Sequence changes in an antibody Fv against mouse Hook3

The target is the calponin-homology domain of mouse Protein Hook homolog 3 (residues unprefixed): VELCESLLTWIQTFNVDAPCQTAEDLTNGVVMSQVLQKIDPVYFDDNWLNRIKTEVGDNWRLKISNLKKILKGILDYNHEILGQQINDFTLPDVNLIGEHSDAAELGRMLQLILGCA

The starting Fv (heavy chain H: and light chain L:, each numbered sequentially) is: VH: QVQLQQSGPRLVRPSQTLSLTCAISGDSVSNDNARSSWIRQSPSRGLEWLGRTSYFLKWRNDYAVSVKSRITVNPDTSRNQFTLQLNSVTPEDTALYYCARQLEDDSGLLLDPFQYWGQGTLVTVSS VL: QSALTQPASVSGSPGQSITISCTGTSSEVEDLDRVNWYQQHPDKAPKVLLYEVSKRPSGVSSRFSGSKSGNTASLTISGLQAEDQADYHCSSPLTKGRYVFGGGTKLTVL

In silico complex, binder last:
Amino acid sequence: VELCESLLTWIQTFNVDAPCQTAEDLTNGVVMSQVLQKIDPVYFDDNWLNRIKTEVGDNWRLKISNLKKILKGILDYNHEILGQQINDFTLPDVNLIGEHSDAAELGRMLQLILGCA
Amino acid sequence: QVQLQQSGPRLVRPSQTLSLTCAISGDSVSNDNARSSWIRQSPSRGLEWLGRTSYFLKWRNDYAVSVKSRITVNPDTSRNQFTLQLNSVTPEDTALYYCARQLEDDSGLLLDPFQYWGQGTLVTVSS
Amino acid sequence: QSALTQPASVSGSPGQSITISCTGTSSEVEDLDRVNWYQQHPDKAPKVLLYEVSKRPSGVSSRFSGSKSGNTASLTISGLQAEDQADYHCSSPLTKGRYVFGGGTKLTVL
């Protein structure tokens, strides 16, 4: 709980366009993708960002689709740019994030994003 | 075209392990827009979802509470199949067992319904 | 006891319309927007009839329609035909990625 709230505050410092007032706002992946672009705009370029659907609403399937693309991007970034391998044990369950807004799994996802900064 | 072919013994003694296999053709067991499940059917319980394996960057399993302590669903990517192991069976585990898969729709989003089913294996648990 | 309740049996005559209900009885059943319906003939595996309450896969007759109101989803079969005689099952996802089926409904065509 405190970890997820702290990471949300950190996310808010990026001043991205999409809403990020609550943890629920992050579950569709749009904010996360915009933060990643601000972290490394050369790697997370406009072509990468354009694959993230912004008209998601409450469609949990679209949320999961976005989250999968973002998580794959984070792993590839760690491997290709940072020279690191993400431990399988630390991988978030994107289904729980998208389908059920699971705060613990969201926090795990946000920690991986912090690791890219 | 996706097809599921089941195999395994039809008679299992009480306290032993029930093991069934579901071979997949026309798709990969590791398709990250698919979920592979075991479902059973009996006159007294109807259709009962038992558990699932799915792959996205790593394998994950989800199991029904009623069997969680006894069940394992394992993928086998080299043979493109997935298995059911149900430990410590009793006569109440006698049922028609199906494997089933959920696949993505035309837009690439996972559908909830079980679109593909194996042929079914009637397993009797008796001494 | 299942988190989805269906009537055990329903009957109708050829040409009539019939409705089969599926009622959520547990808080673990989220909104019934994800209810699926299956048709199962004897000695055959279930076949998807409807998904997401009312969506019909390619190849399924428009005689099959679905709706929901409150915590009850409904399957309606119009223009009842002899080949509609089968078992009908509803299903829904539960919290934590699990699934549940209703107890099933045997449809008899008189």

All structures and binding effects here are computed rather than measured, and only experiments could confirm them.

1. The first mutant combines H:S54->N in CDR-H2 with H:P113->Y in CDR-H3. Neither original residue touches the target steadily. The mutant is predicted to bind far less avidly than the starting design, which remains the baseline. No reliable bound structure emerges, so contacts cannot explain the loss, although removing the rigid proline may reshape CDR-H3.

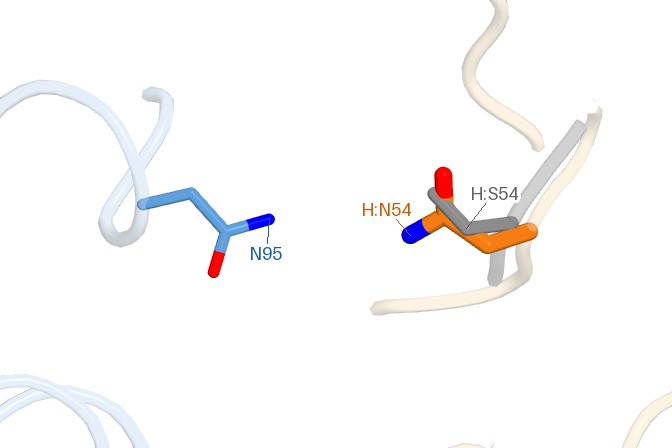
H:S54->N is overlaid on the baseline pose near target N95, with the old side chain gray, the new one orange and target residues blue. Dashes in these pictures mark polar contacts in a single prediction; only those that persist from model to model count as bonds in the text.

2. H:F56->Q replaces a CDR-H2 ring that lies against K68, L71 and V94, and L:G97->S alters a CDR-L3 glycine that grazes H100. The changes are expected to make the Fv a much looser binder than the baseline. Its placement becomes uncertain. Polar glutamine probably covers this largely nonpolar patch poorly, though the serine may also contribute.

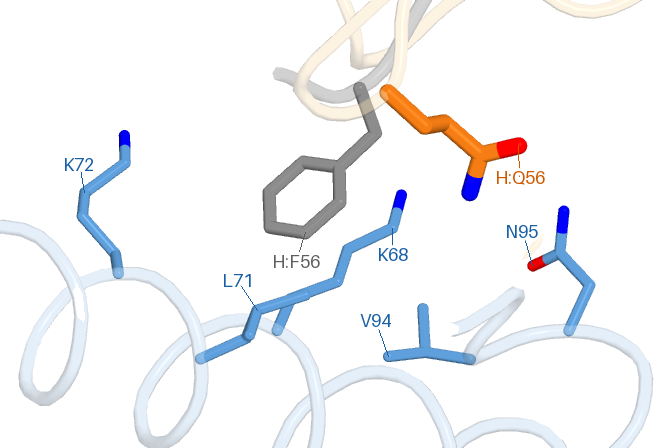
H:F56->Q is overlaid on the baseline pose among target K68, L71, K72, V94 and N95.

3. H:D32->P alters a CDR-H1 residue whose backbone hydrogen-bonds to K68, while L:E52->A removes a CDR-L2 salt bridge to R61. Predicted affinity falls sharply from the baseline, and the complex cannot be modelled with confidence. Proline may distort the backbone that meets K68, and alanine cannot offset the charge of R61.

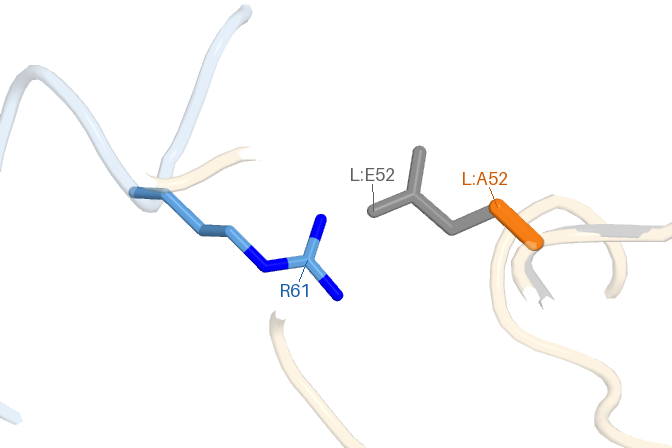
L:E52->A is overlaid on the baseline pose beside target R61.

4. H:D32->N neutralizes the same partner of K68, and H:L57->G removes a CDR-H2 side chain resting on L71 and L75. This mutant is predicted to bind much less avidly than the baseline. It has no dependable pose. Glycine plausibly leaves the two target leucines uncovered and loosens the loop, but the effects of the two changes cannot be separated.

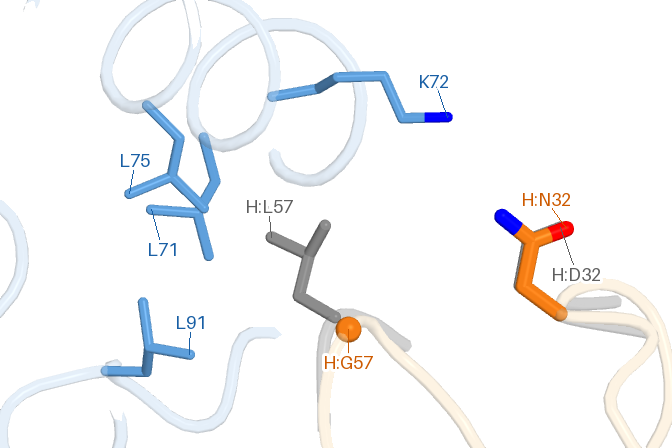
H:L57->G and H:D32->N are overlaid on the baseline pose with target L71, K72, L75 and L91.

5. H:D32->E lengthens the acidic residue whose backbone bonds to K68, and L:Y99->R replaces a CDR-L3 residue with no stable target contact. In the model, the pair makes the Fv a far tighter binder, and both changes enter the baseline. H:E32 keeps the backbone bond and adds a salt bridge to K72, probably because its extra methylene brings the carboxylate within reach. H:F56 and H:L57 also meet K72, and H:D105 pairs with R61, while H:R60 loses its salt bridge to D93. L:R99 makes no steady contact, but could act indirectly.

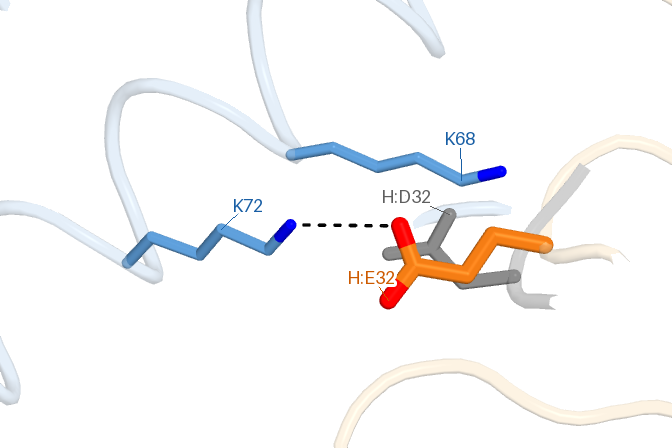
H:D32->E is shown with target K68 and K72.

6. H:E32->D shortens the acid paired with K72, and H:L109->Y enlarges a CDR-H3 residue lying against R61 and L62. Computed affinity decreases from the baseline. H:D32 retains only the backbone bond to K68, and H:Y109 has no lasting contact. H:F56 and H:L57 lose K72, and the bridge from H:D105 to R61 opens. This supports a role for glutamate's reach, though the tyrosine may share the cost.

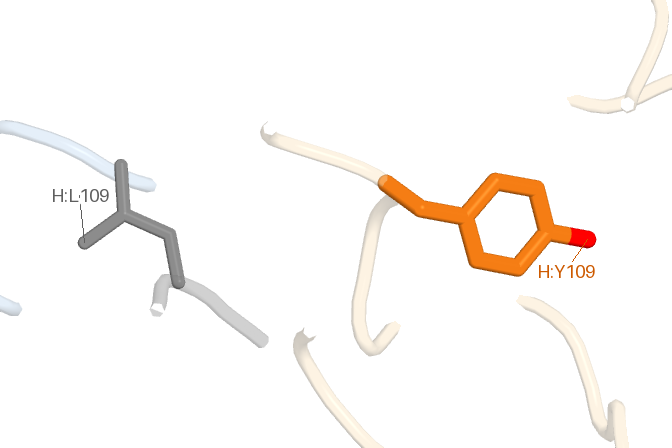
H:L109->Y is shown with the baseline Fv overlaid on the new pose and no target residue near enough to draw.

7. H:E32->T removes the charge facing K72, and H:L109->I moves the branch point of the side chain touching R61 and L62. The mutant is expected to bind far less avidly than the baseline. Its binding mode is unresolved. Threonine cannot form the salt bridge, and two beta-branched residues may also strain their loops.

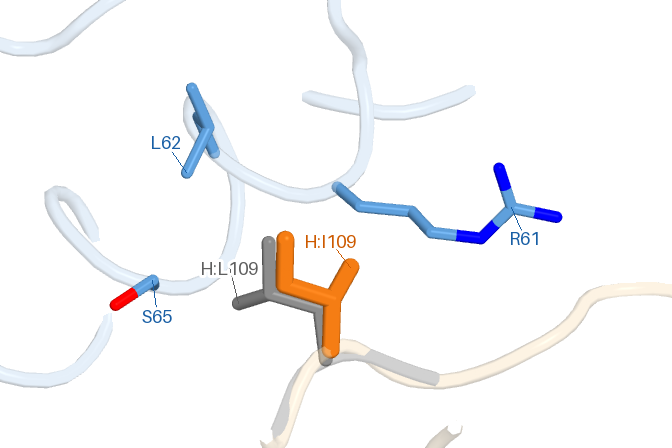
H:L109->I is shown with target R61, L62 and S65.

8. H:R60->Q replaces a CDR-H2 arginine that hydrogen-bonds to the backbone of L91 and P92 and leans on D93. It comes with H:L109->Y, at the contact with R61 and L62. Together they are predicted to make a much looser binder than the baseline. The tyrosine retains both neighbors here, but H:Q60 keeps only D93, and H:D105 loses its bridge to R61. Glutamine is probably too short to reach the target's backbone carbonyls.

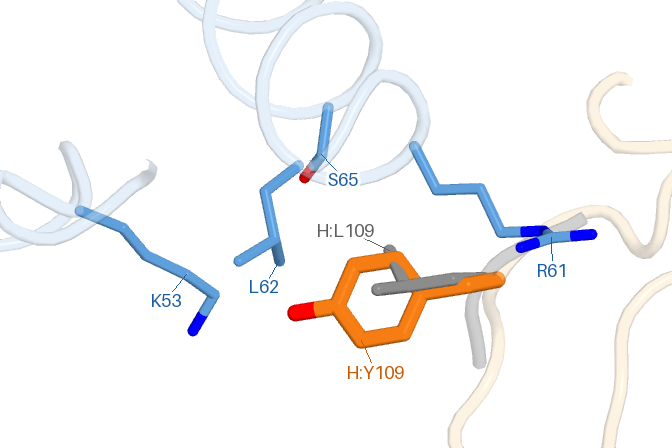
H:L109->Y is shown with target K53, R61, L62 and S65.

9. H:R35->H alters a CDR-H1 residue that hydrogen-bonds to N95 and forms a salt bridge with E99, and H:L110->H replaces a CDR-H3 leucine resting on W60. Modelled affinity drops steeply from the baseline, with no trustworthy pose. Histidine, shorter than arginine and mostly neutral, probably serves E99 poorly, and it may be too polar to replace leucine against W60.

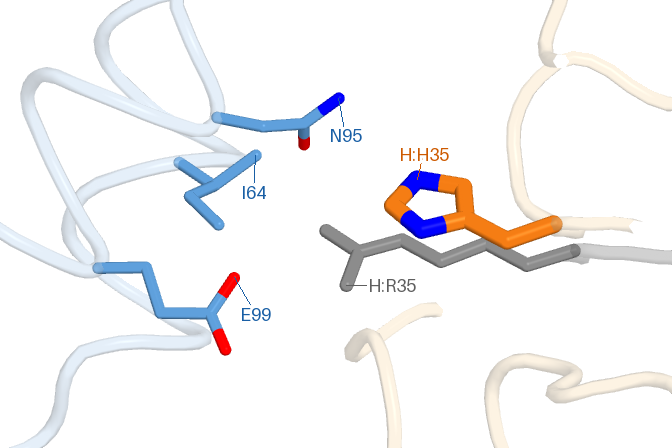
H:R35->H is shown with target I64, N95 and E99.

10. H:S54->N returns, now with L:D33->N in CDR-L1. Neither replaced residue has a steady target contact. The mutant is predicted to bind more avidly and becomes the baseline. H:N54 only brushes N95, and L:N33 still has no stable partner. Elsewhere, the H:L109 backbone gains a hydrogen bond to R61, and the positive L:K55 no longer sits close to that arginine. The benefit may therefore be indirect and cannot be assigned to either change. It also suggests that H:P113->Y is the main liability in mutant 1.

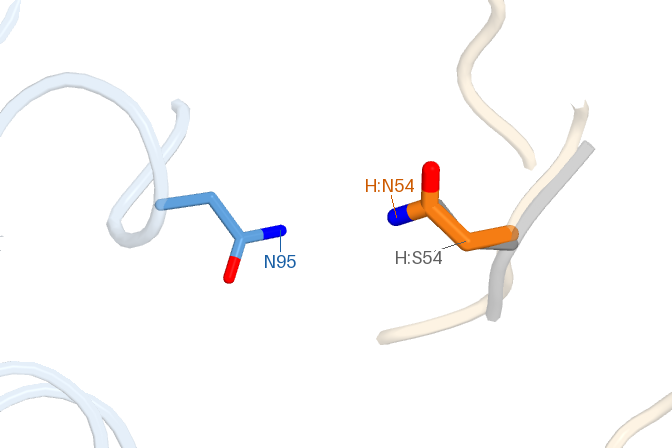
H:S54->N is shown with target N95.

11. H:L109->Y alters the leucine that touches R61 and L62 and now bonds to R61 through its backbone. L:E30->K reverses the charge of a CDR-L1 residue hydrogen-bonded to H100. The changes are expected to loosen binding relative to the baseline. H:Y109 extends its contacts to S65 but loses the backbone bond, and L:K30 lets go of H100. R61 trades H:D105 for L:E52 as its salt-bridge partner and again lies near L:K55. The lost bonds and renewed repulsion plausibly outweigh the added packing.

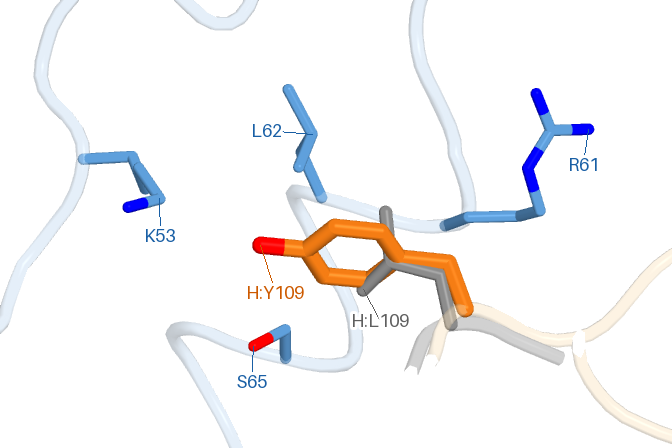
H:L109->Y is shown among target K53, R61, L62 and S65.

12. H:E32->D again shortens the partner of K72, this time with L:L32->Y at a CDR-L1 position lacking steady target contact. Predicted affinity falls far below the baseline, and no convincing complex is obtained. Aspartate probably falls short of K72, as in mutant 6, and the bulky tyrosine may disturb its own loop.

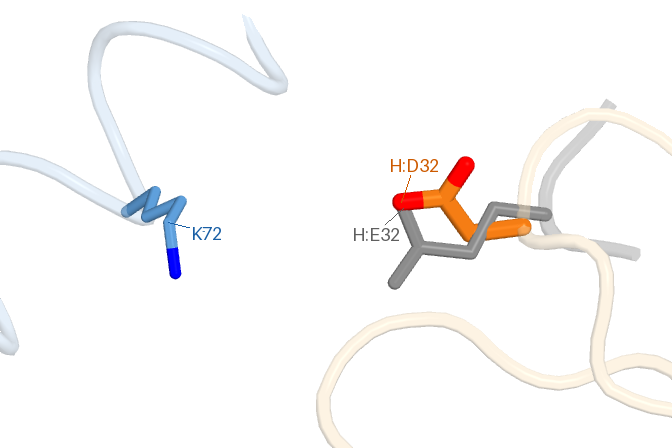
H:E32->D is shown with target K72.

13. H:E32->W puts a large ring in place of the acid bridging to K72, and L:G97->N adds a side chain where glycine skims L96 and H100. The mutant is computed to bind far less avidly than the baseline. H:W32 keeps the backbone bond to K68 and lies against K72, which H:F56 no longer touches. L:N97 hydrogen-bonds to D93 and contacts L96. These additions apparently do not make up for the lost charge pair.

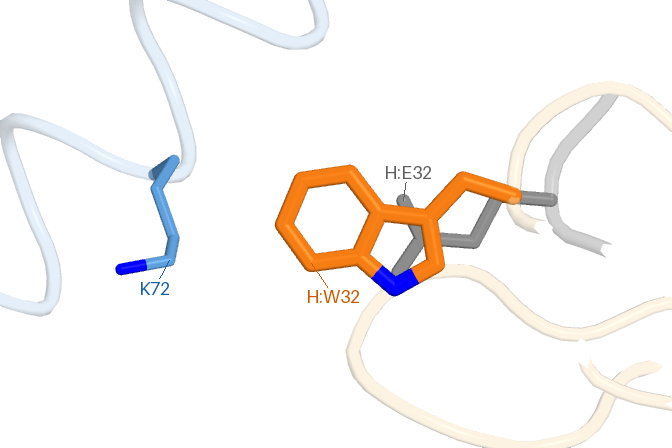
H:E32->W is shown with target K72.

14. H:Q102->M alters a CDR-H3 residue without stable target contact, and L:K96->R replaces a CDR-L3 lysine that lightly touches L96 and H100. The pair is predicted to make the Fv a looser binder than the baseline. Contacts at both positions stay the same and offer no direct explanation. L:R34 gains packing against E99, while H:L109 loses its backbone bond to R61, perhaps through a small shift in CDR-H3.

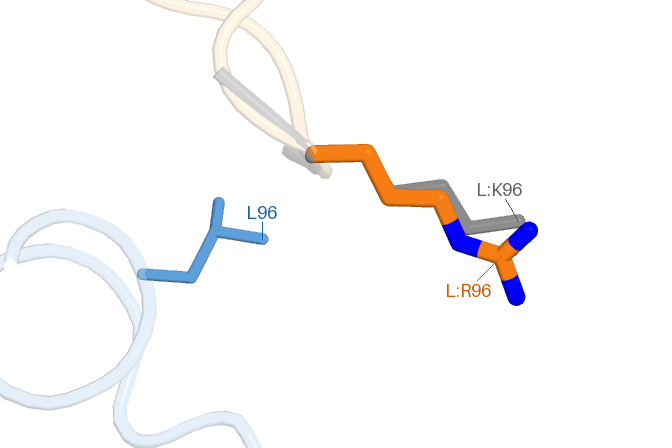
L:K96->R is shown with target L96.

15. H:K58->Q replaces a CDR-H2 lysine that hydrogen-bonds to the backbone of D88, and H:L111->D puts a charge on a CDR-H3 position in marginal contact with R61. Expected affinity decreases greatly from the baseline, and the Fv cannot be placed reliably. Glutamine may miss D88, and aspartate may disrupt nonpolar packing that shapes CDR-H3.

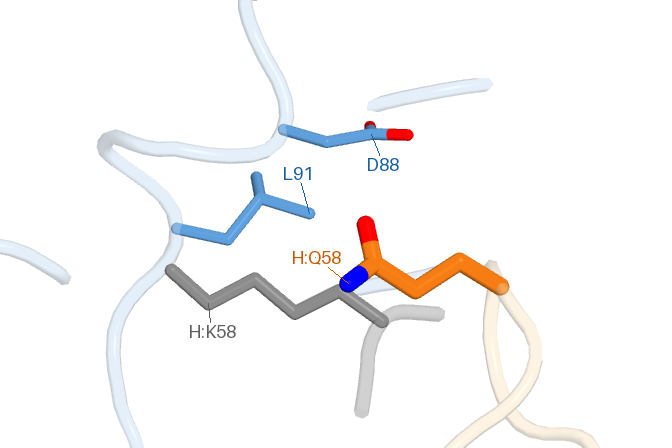
H:K58->Q is shown with target D88 and L91.

16. H:E32->W again removes the acid paired with K72, now with L:L94->T at a CDR-L3 residue that just reaches H100. The mutant is predicted to bind much less avidly than the baseline. Its pose is too uncertain to interpret, but the result fits a preference for glutamate opposite K72, without excluding a cost from the threonine.

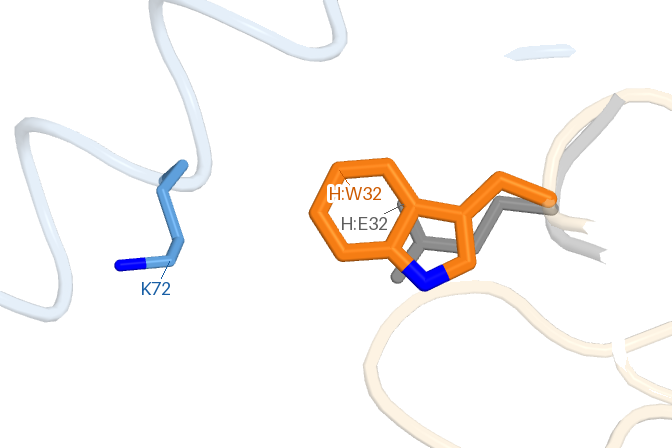
H:E32->W is shown beside target K72.

17. H:R60->T shortens the residue that bonds to the L91 and P92 backbone and touches D93, and L:E30->G removes the side chain bonded to H100. In the model, these changes make a looser binder than the baseline. H:T60 keeps only D93, and L:G30 has no steady contact. H:K58 gains a bond to the L91 backbone but sits near the like-charged R108, H:D112 approaches the acidic E99, and H:L109 loses its bond to R61. Lost hydrogen bonds and added repulsion probably both contribute.

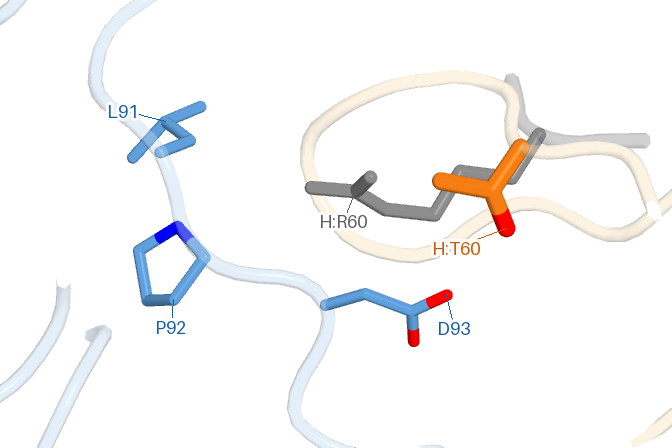
H:R60->T is shown with target L91, P92 and D93.

The best design is mutant 10, which carries H:D32->E, H:S54->N, L:D33->N and L:Y99->R. It is predicted to bind far more tightly than the starting Fv, and its interface is modelled with moderate confidence.

Its sequence is: VH: QVQLQQSGPRLVRPSQTLSLTCAISGDSVSNENARSSWIRQSPSRGLEWLGRTNYFLKWRNDYAVSVKSRITVNPDTSRNQFTLQLNSVTPEDTALYYCARQLEDDSGLLLDPFQYWGQGTLVTVSS VL: QSALTQPASVSGSPGQSITISCTGTSSEVEDLNRVNWYQQHPDKAPKVLLYEVSKRPSGVSSRFSGSKSGNTASLTISGLQAEDQADYHCSSPLTKGRRVFGGGTKLTVL

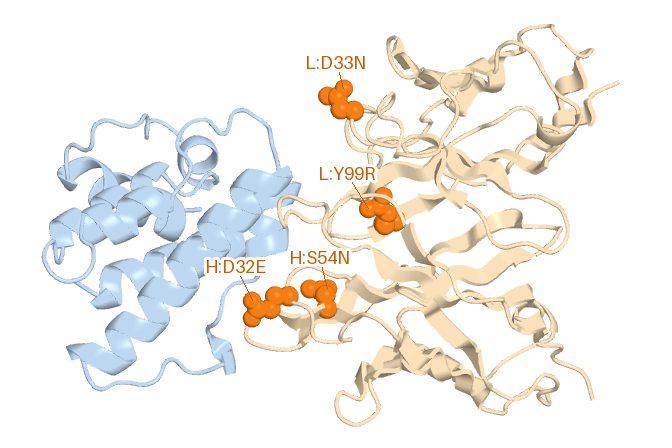
The final complex is shown with the target pale blue, the Fv pale orange and the side chains that differ from the start as orange spheres.

Because every mutant carries two changes, preferences at single positions are inferences. Along the target helix from K68 to L75, the predictions favor glutamate at H:32, an acid long enough to reach K72, together with aromatic H:F56 and aliphatic H:L57 over the nonpolar surface. From D88 to H100, they favor long charged side chains: H:K58 and H:R60 to donate hydrogen bonds to the target backbone, H:R35 and L:R34 to pair with E99, and L:E30 to bond with H100. Around W60, R61 and L62, they favor leucines at H:109 and H:110, with backbone hydrogen bonds and an acid such as H:D105 to satisfy R61. H:N54, L:N33 and L:R99 accompany the predicted gains while making little or no direct contact.

The predictions disfavor mutants that shorten or neutralize H:E32, strip the nonpolar side chains from CDR-H2, trim the long hydrogen-bond donors, or replace the leucines and proline of CDR-H3. They also suggest keeping positive charge away from R61. Added bulk that gains contacts at the expense of a salt bridge or backbone hydrogen bond brings no predicted benefit in these mutants.